# Antibody Fv design against a predicted Chitinophaga nucleotidyltransferase

Target, a predicted nucleotidyltransferase from Chitinophaga (possibly one domain): MHTYLTDRLPAIREACLIHRIKTLYVFGSVVDGRFRPGESDIDMWVELKRMRKADQAPTLLQIWLSFQQILACEVDLLPKSAIRGVHFKRYLQLYQVKIFDAEDF

Starting Fv, numbered sequentially along each chain: VH: EVQLLESGGGLVQPGGSLRLSCAASGFTRSNLLEMWVRQAPGKGLEWVSSIIVKGSLTFYADTVKGRFTISRDNSKNTLYLQMNSLRAEDTAVYYCARGNYDLPSYFVYWGQGTLVTVSS VL: QSALTQPASVSGSPGQSITISCTGTSSDVGLDDELSWYQQHPGKAPKLMIYDVSNRASGVSNRFSGSKSGNTASLTISGLQAEDEADYYCSSENEDDKYVFGTGTKVTVL

Folding the sequences together gives this model.
Amino acid sequence: MHTYLTDRLPAIREACLIHRIKTLYVFGSVVDGRFRPGESDIDMWVELKRMRKADQAPTLLQIWLSFQQILACEVDLLPKSAIRGVHFKRYLQLYQVKIFDAEDF
Amino acid sequence: EVQLLESGGGLVQPGGSLRLSCAASGFTRSNLLEMWVRQAPGKGLEWVSSIIVKGSLTFYADTVKGRFTISRDNSKNTLYLQMNSLRAEDTAVYYCARGNYDLPSYFVYWGQGTLVTVSS
Amino acid sequence: QSALTQPASVSGSPGQSITISCTGTSSDVGLDDELSWYQQHPGKAPKLMIYDVSNRASGVSNRFSGSKSGNTASLTISGLQAEDEADYYCSSENEDDKYVFGTGTKVTVL
């Protein structure tokens, strides 16, 4: 996992607690050595703690804004509901890295 | 405005090679999965190959495995299909397809298709 | 390798409802909750109509509906119109990391 992300993990994890994130994963260039600061996106997917359905989209928007501010780069943030398809699920199974779990706090 | 534009189709002899390209433009969000799907004249749709855009993982139909190679140039936002050892049964219109942010594993966007004809 | 089986053709008169079936035939083609339907007019690329069995894609008329029962999915077109005359394909993924398209159904509007 690229040091650009690991140096900023404390701030990311604090934002996870504020926004009621259950688990947060990263994938793509930040985990496979291809990440280039100032050019690459950071790819993430998130599972939220239980909340009203009406609150989910506003919460995801706030998370996205917070992460882009902390990371100072483009963030591609997927909700758990977008994790579909056997090919993409297989990729995540092999390459994703968990960076936050609310049960560890 | 989003577009997928295939190119590289044409007439080729059996045993020959051809490289298809699919140039994507107008997309502002990252893509997760891209695919090639073909349709022989008068026949149904057949999935050919998939690639995970954010990694190196590739998938192939049994009918093309070992002969076709899917690849991507992320700097050009272009998907490729290298077709080797072509056979008459590979004659088809070849489409590229991709999802969008909300439906990343479904074929939401399609190109216009490029015809590959394998004939002696 | 298993296929998703569809009737070769279905016809109806304007205003009627028709149903297209899509049946899986083995464990590696069992229908899942990610089943989709595509419409294709002659000479055109396919268009996504239904995803996740029953959800309409953006811009798709509410005359199109999908359902699944056991190992058979159905696409229903109500209020049949001339522009619905096209080929229709179901699609599902299998456990062998492959996409599978159905055999295709030609809809004719009489």

All structures and binding outcomes here were predicted from computer models of the complex, and none was measured.

## Round 1: light E93D

Light E93D scored above the starting design and became the current lead. In CDR-L3, the glutamate had contacted target G85 and V86 and hydrogen-bonded to the V86 backbone. Aspartate kept only the packing against V86, while light E34 gained a salt bridge to target R84. A shorter side chain may have fitted this loop more comfortably.

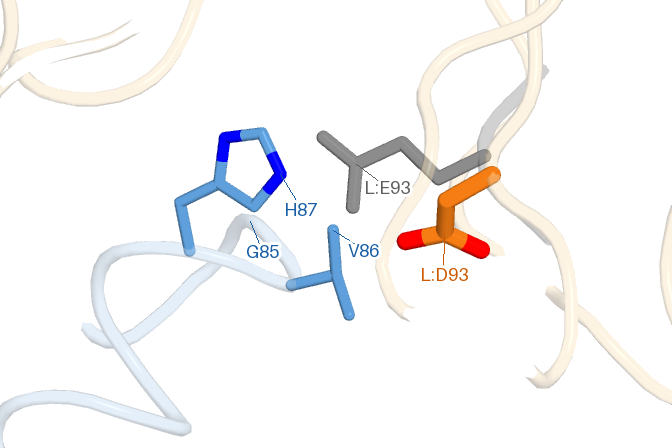
Light E93D near target G85, V86 and H87, with the old side chain gray, the new one orange and target residues blue. In every panel, a dashed line is a polar contact in that particular model; the text counts only contacts that most of the models share.

## Round 2: heavy L33I/L57A, light D93F/D97G

Heavy L33I/L57A with light D93F/D97G scored far below the current lead. No reliable pose emerged. Heavy L33 had rested against target H87, heavy L57 against R90, Y91 and L94, and light D93 against V86. Glycine at light 97 also removed the charge that had paired with target R90. No single change could be blamed.

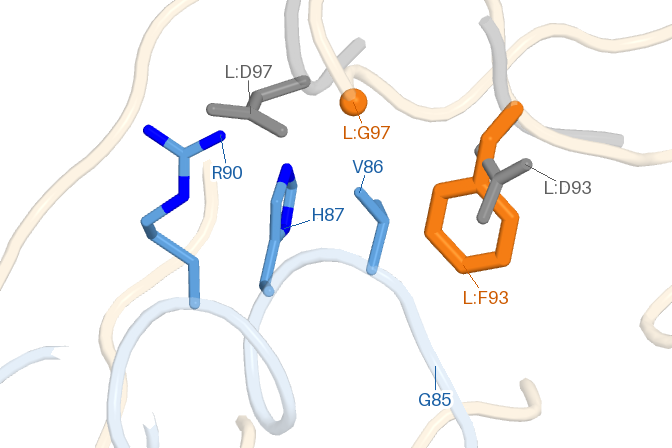
Light D97G/D93F laid onto the earlier pose, near target G85, V86, H87 and R90.

## Round 3: heavy L32E

Heavy L32E scored level with the current lead and was not kept. The CDR-H1 leucine had packed against target F88, whereas glutamate found no stable partner. Heavy S50 also lost its packing against target H87, and light E34 its salt bridge to R84. These losses left the unchanged outcome unexplained.

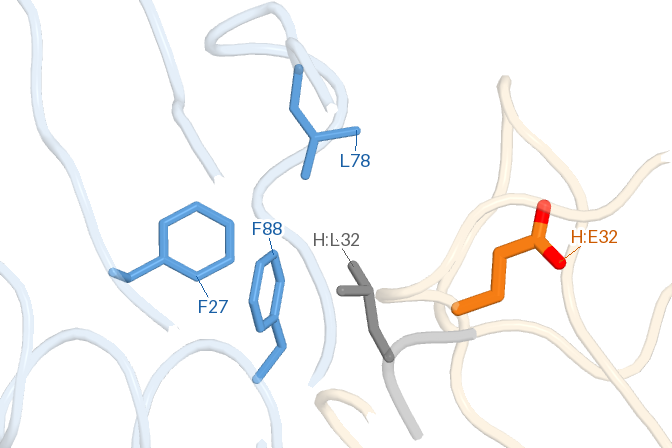
Heavy L32E near target F27, L78 and F88.

## Round 4: heavy R29K/G55R/S105D/Y106R

Heavy R29K/G55R/S105D/Y106R scored far below the current lead. The complex could not be modelled with confidence. Heavy R29 had paired with target D76, and heavy S105 had hydrogen-bonded to the target R84 backbone. Arginines at heavy 55 and 106 might have repelled target R34 and R84, but their effects were not isolated.

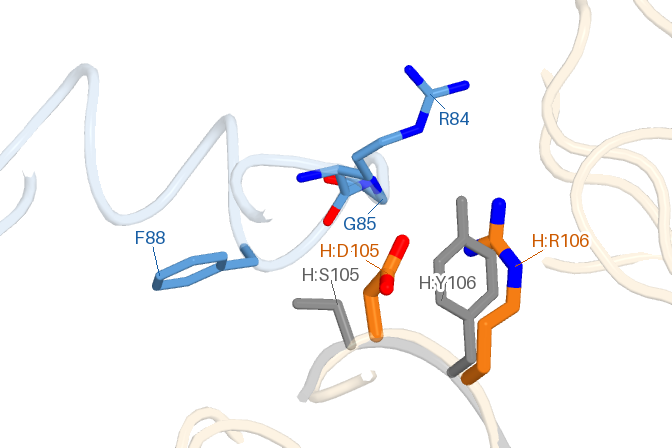
Heavy S105D/Y106R near target R84, G85 and F88.

## Round 5: heavy V108Y

With heavy V108Y, the design scored about the same as the current lead, which stayed in place. Neither residue at this CDR-H3 position made lasting contact with the target. Heavy Y101 gained a hydrogen bond to the target L77 backbone, without evident benefit.

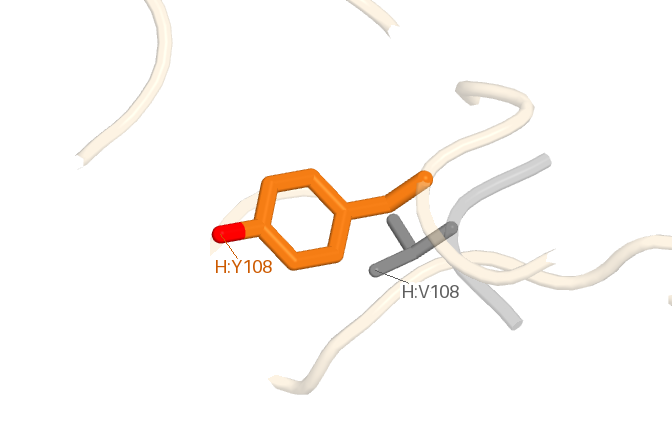
Heavy V108Y, with no target residue close enough to draw.

## Round 6: light D93G

Light D93G scored above the current lead and replaced it. Aspartate had packed against target V86, which glycine only grazed. As in round 1, a smaller residue with less contact did better, suggesting that room or backbone freedom mattered more here than side-chain interactions.

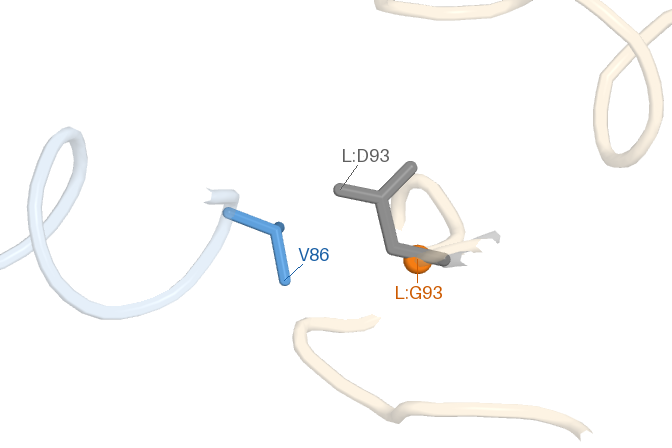
Light D93G beside target V86.

## Round 7: light E34D

Light E34D scored on a par with the current lead and was set aside. The CDR-L1 glutamate had formed salt bridges with target R84 and K89 and a hydrogen bond to the G85 backbone. The shorter aspartate merely packed against G85, so those polar interactions apparently contributed little on balance.

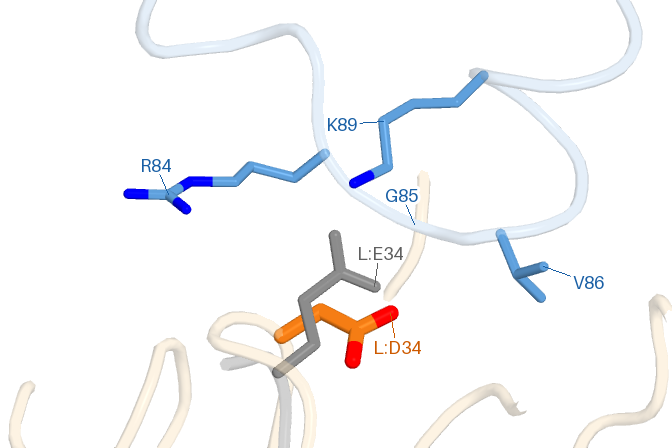
Light E34D near target R84, G85, V86 and K89.

## Round 8: heavy L32I/D102N, light D33E/Y99I

Together, heavy L32I/D102N and light D33E/Y99I scored above the current lead, and all were carried forward. Heavy I32 preserved the packing against target F88, and heavy N102 brushed S81 and A82, where aspartate had made no stable contact. Light 33 lost its backbone hydrogen bond to target R84, while light I99 kept H87 but gave up V86. The contacts did not explain the gain or single out a change.

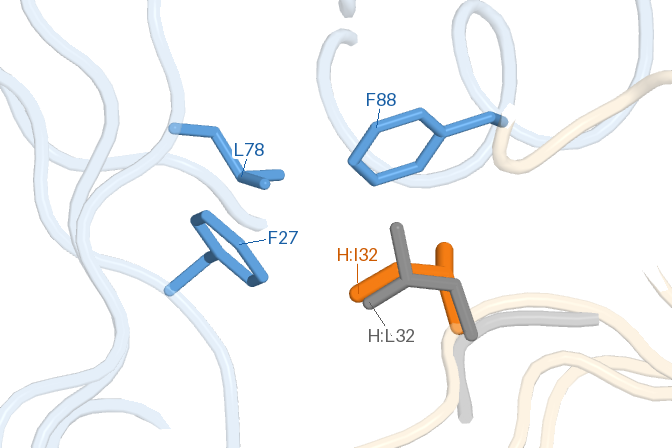
Heavy L32I near target F27, L78 and F88.

## Round 9: heavy P104S

Heavy P104S scored far below the current lead. The CDR-H3 proline had sat against target A82 and F88, but serine only skimmed R84. The pose shifted: heavy V53 and S56 gained contacts, while heavy S30 lost its hydrogen bond to target D76 and heavy L33 left H87. Proline probably supplied both a nonpolar surface and a constraint on loop shape.

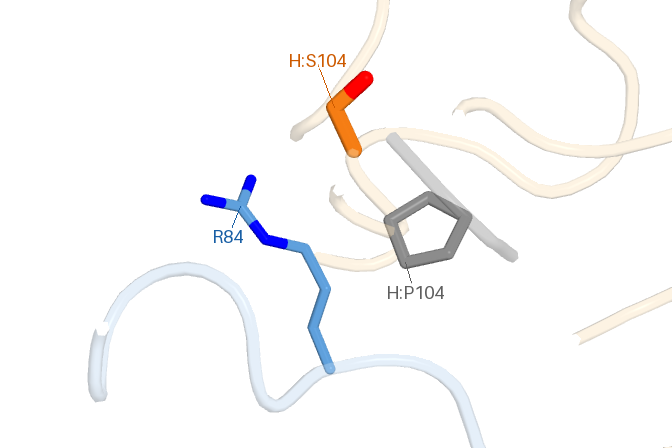
Heavy P104S near target R84, with the old binder laid onto the new pose.

## Round 10: heavy L103S

Heavy L103S scored much like the current lead and was not adopted. Neither side chain engaged the target consistently, which plausibly explained the tolerance. Nearby, heavy Y101 moved its hydrogen bond from the backbone of target L77 to that of D76, and heavy P104 lost contact with A82.

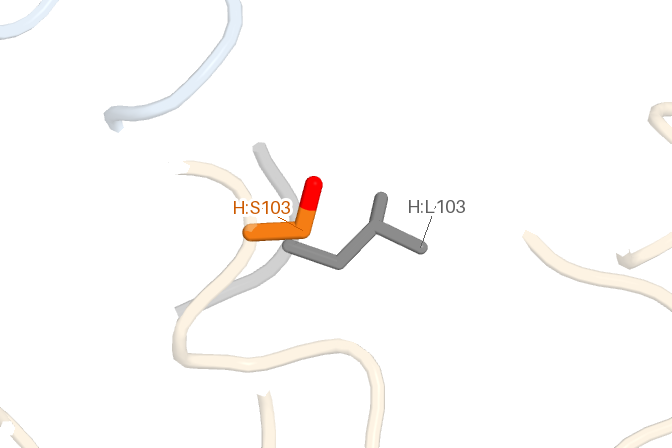
Heavy L103S, with no target residue within drawing range.

## Round 11: heavy G55F

The heavy G55F variant scored below the current lead. The CDR-H2 glycine had lain at the edge of target D32, R34 and Y91, whereas phenylalanine packed against F27, G28, F88 and Y91. The binder shifted, gaining CDR-H3 contacts but separating heavy S30 from target D76, heavy I32 from F88 and heavy I52 from Y91. The ring seemed to fit only by displacing its neighbours.

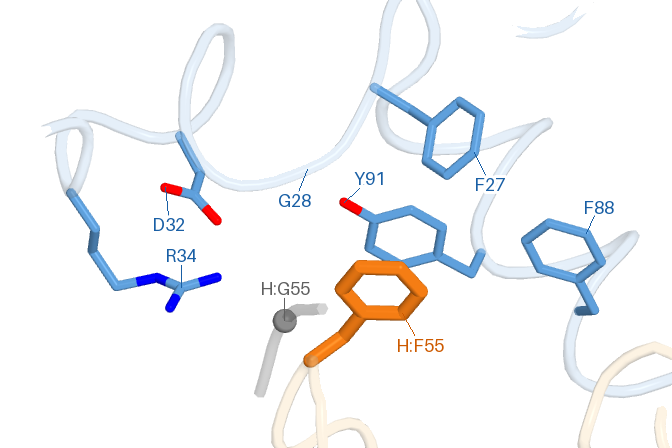
Heavy G55F among target F27, G28, D32, R34, F88 and Y91.

## Round 12: heavy S30D/I52F/Y101L/Y106D

Heavy S30D/I52F/Y101L/Y106D scored below the current lead. Heavy D30 lost the hydrogen bond to target D76, perhaps through repulsion between acids, and heavy F52 traded target H87 for F27. Heavy L101 lacked tyrosine's hydrogen bond to the target L77 backbone and most of its packing along L77 to P79. A new salt bridge from heavy D106 to target R84 did not rescue the combination.

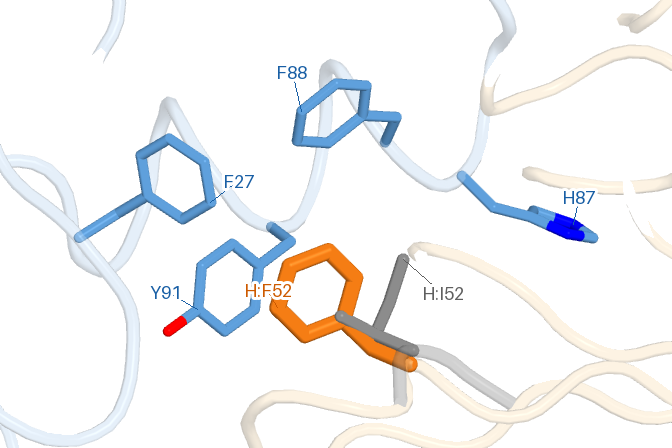
Heavy I52F near target F27, H87, F88 and Y91.

## Round 13: heavy P104Y

Heavy P104Y also scored below the current lead. Tyrosine kept proline's contacts with target A82 and F88 and added L78. Its loss was smaller than serine's, suggesting that packing helped here but could not replace proline's compact shape or rigidity.

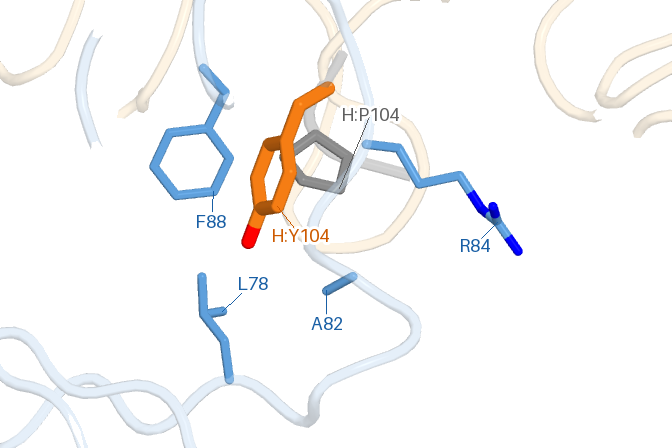
Heavy P104Y near target L78, A82, R84 and F88.

## Round 14: light G93F

Light G93F scored far below the current lead. Phenylalanine pressed against target V86, which glycine had scarcely reached. Light D97 gained packing against target V86 but lost it against R90, and heavy K54 picked up F27. Crowding of CDR-L3 was a likely cause, consistent with the gains from shrinking this residue.

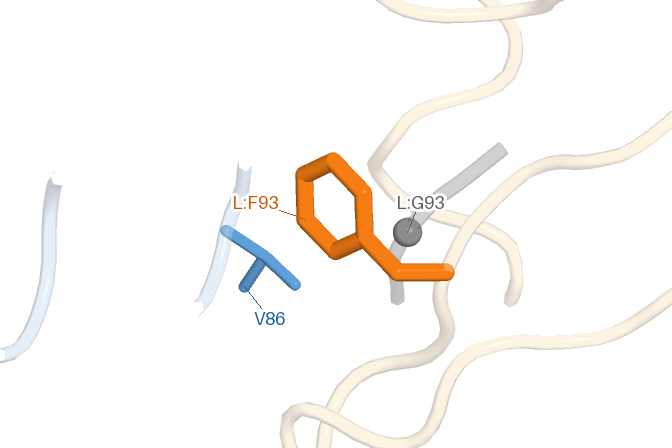
Light G93F beside target V86.

## Round 15: heavy I52D/F59L, light D52K/N94S

Heavy I52D/F59L with light D52K/N94S scored far below the current lead. No dependable binding mode was found. Heavy I52 had nestled against target H87, F88 and Y91, a ring-rich patch ill suited to aspartate, and heavy F59 had covered H87 and R90. Light D52K reversed the charge facing target R84, while light N94 had been peripheral. Several of these changes could have contributed.

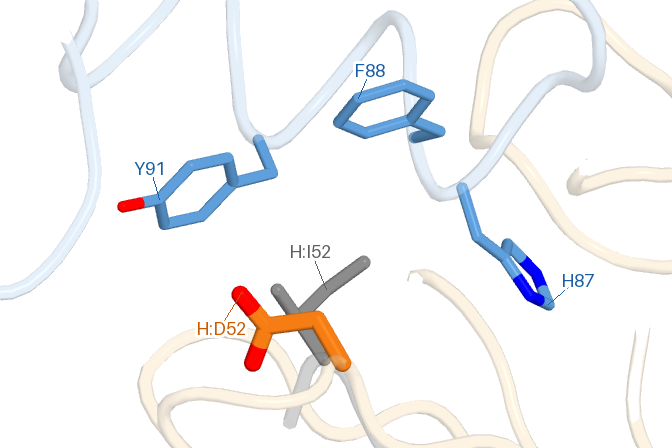
Heavy I52D laid onto the earlier pose, near target H87, F88 and Y91.

## Round 16: heavy I52L, light G93N/D97H/I99L

Heavy I52L with light G93N/D97H/I99L scored far below the current lead. Both leucines kept their predecessors' partners, and heavy K54 gained a salt bridge to target D41. Light N93 brought bulk back against target V86, while light H97 kept the backbone hydrogen bond to H87 but lost the salt bridge to R90. These last changes were plausible causes, though neither was tested alone.

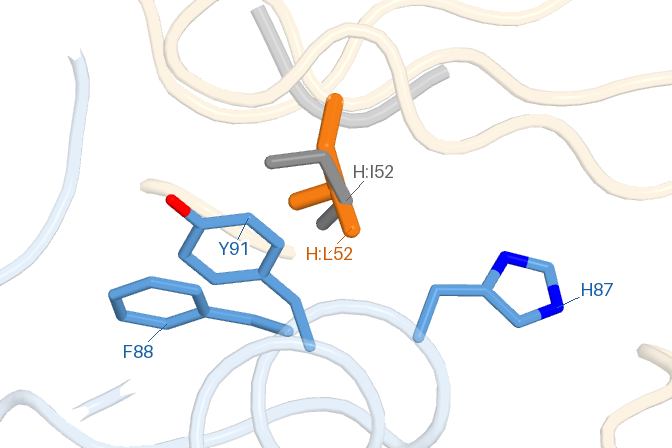
Heavy I52L near target H87, F88 and Y91.

## What the predictions favored

The best design came from round 8 and carried heavy L32I/D102N and light D33E/E93G/Y99I. It scored far above the start, with a moderately confident predicted interface.

Final Fv: VH: EVQLLESGGGLVQPGGSLRLSCAASGFTRSNILEMWVRQAPGKGLEWVSSIIVKGSLTFYADTVKGRFTISRDNSKNTLYLQMNSLRAEDTAVYYCARGNYNLPSYFVYWGQGTLVTVSS VL: QSALTQPASVSGSPGQSITISCTGTSSDVGLDEELSWYQQHPGKAPKLMIYDVSNRASGVSNRFSGSKSGNTASLTISGLQAEDEADYYCSSGNEDDKIVFGTGTKVTVL

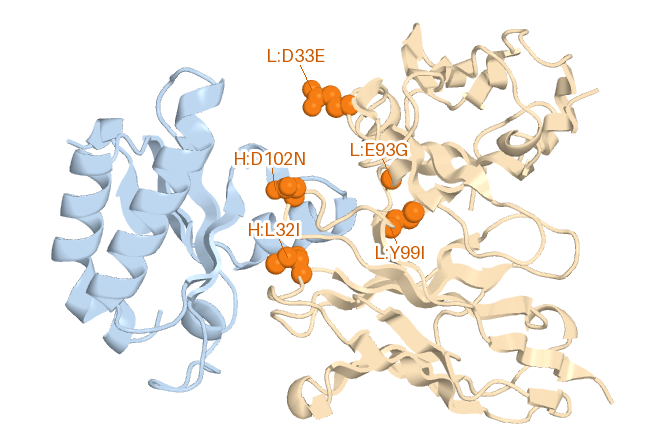
The final complex, with the target pale blue, the binder pale orange and side chains that differ from the start as orange spheres.

The predictions favored mostly nonpolar side chains around target H87, F88 and Y91, supplied by heavy I32, L33, W47, I52, L57 and F59 and light I99. Heavy S50 added a hydrogen bond to target H87, while heavy Y101 and S105 bonded to the backbones of target L77 and R84.

Complementary charges surrounded this patch. Heavy K54 met target D43 and D76, and light E34, D52 and D97 met target K89, R84 and R90, respectively. Light E34's salt bridges appeared dispensable, and the others were never tested individually.

The clearest preferences were glycine at light 93, proline at heavy 104 and glycine over phenylalanine at heavy 55. Heavy 32, 103 and 108 tolerated the substitutions tried. The models argued against replacing the proline or adding bulk at either glycine, even when a larger side chain touched more of the target.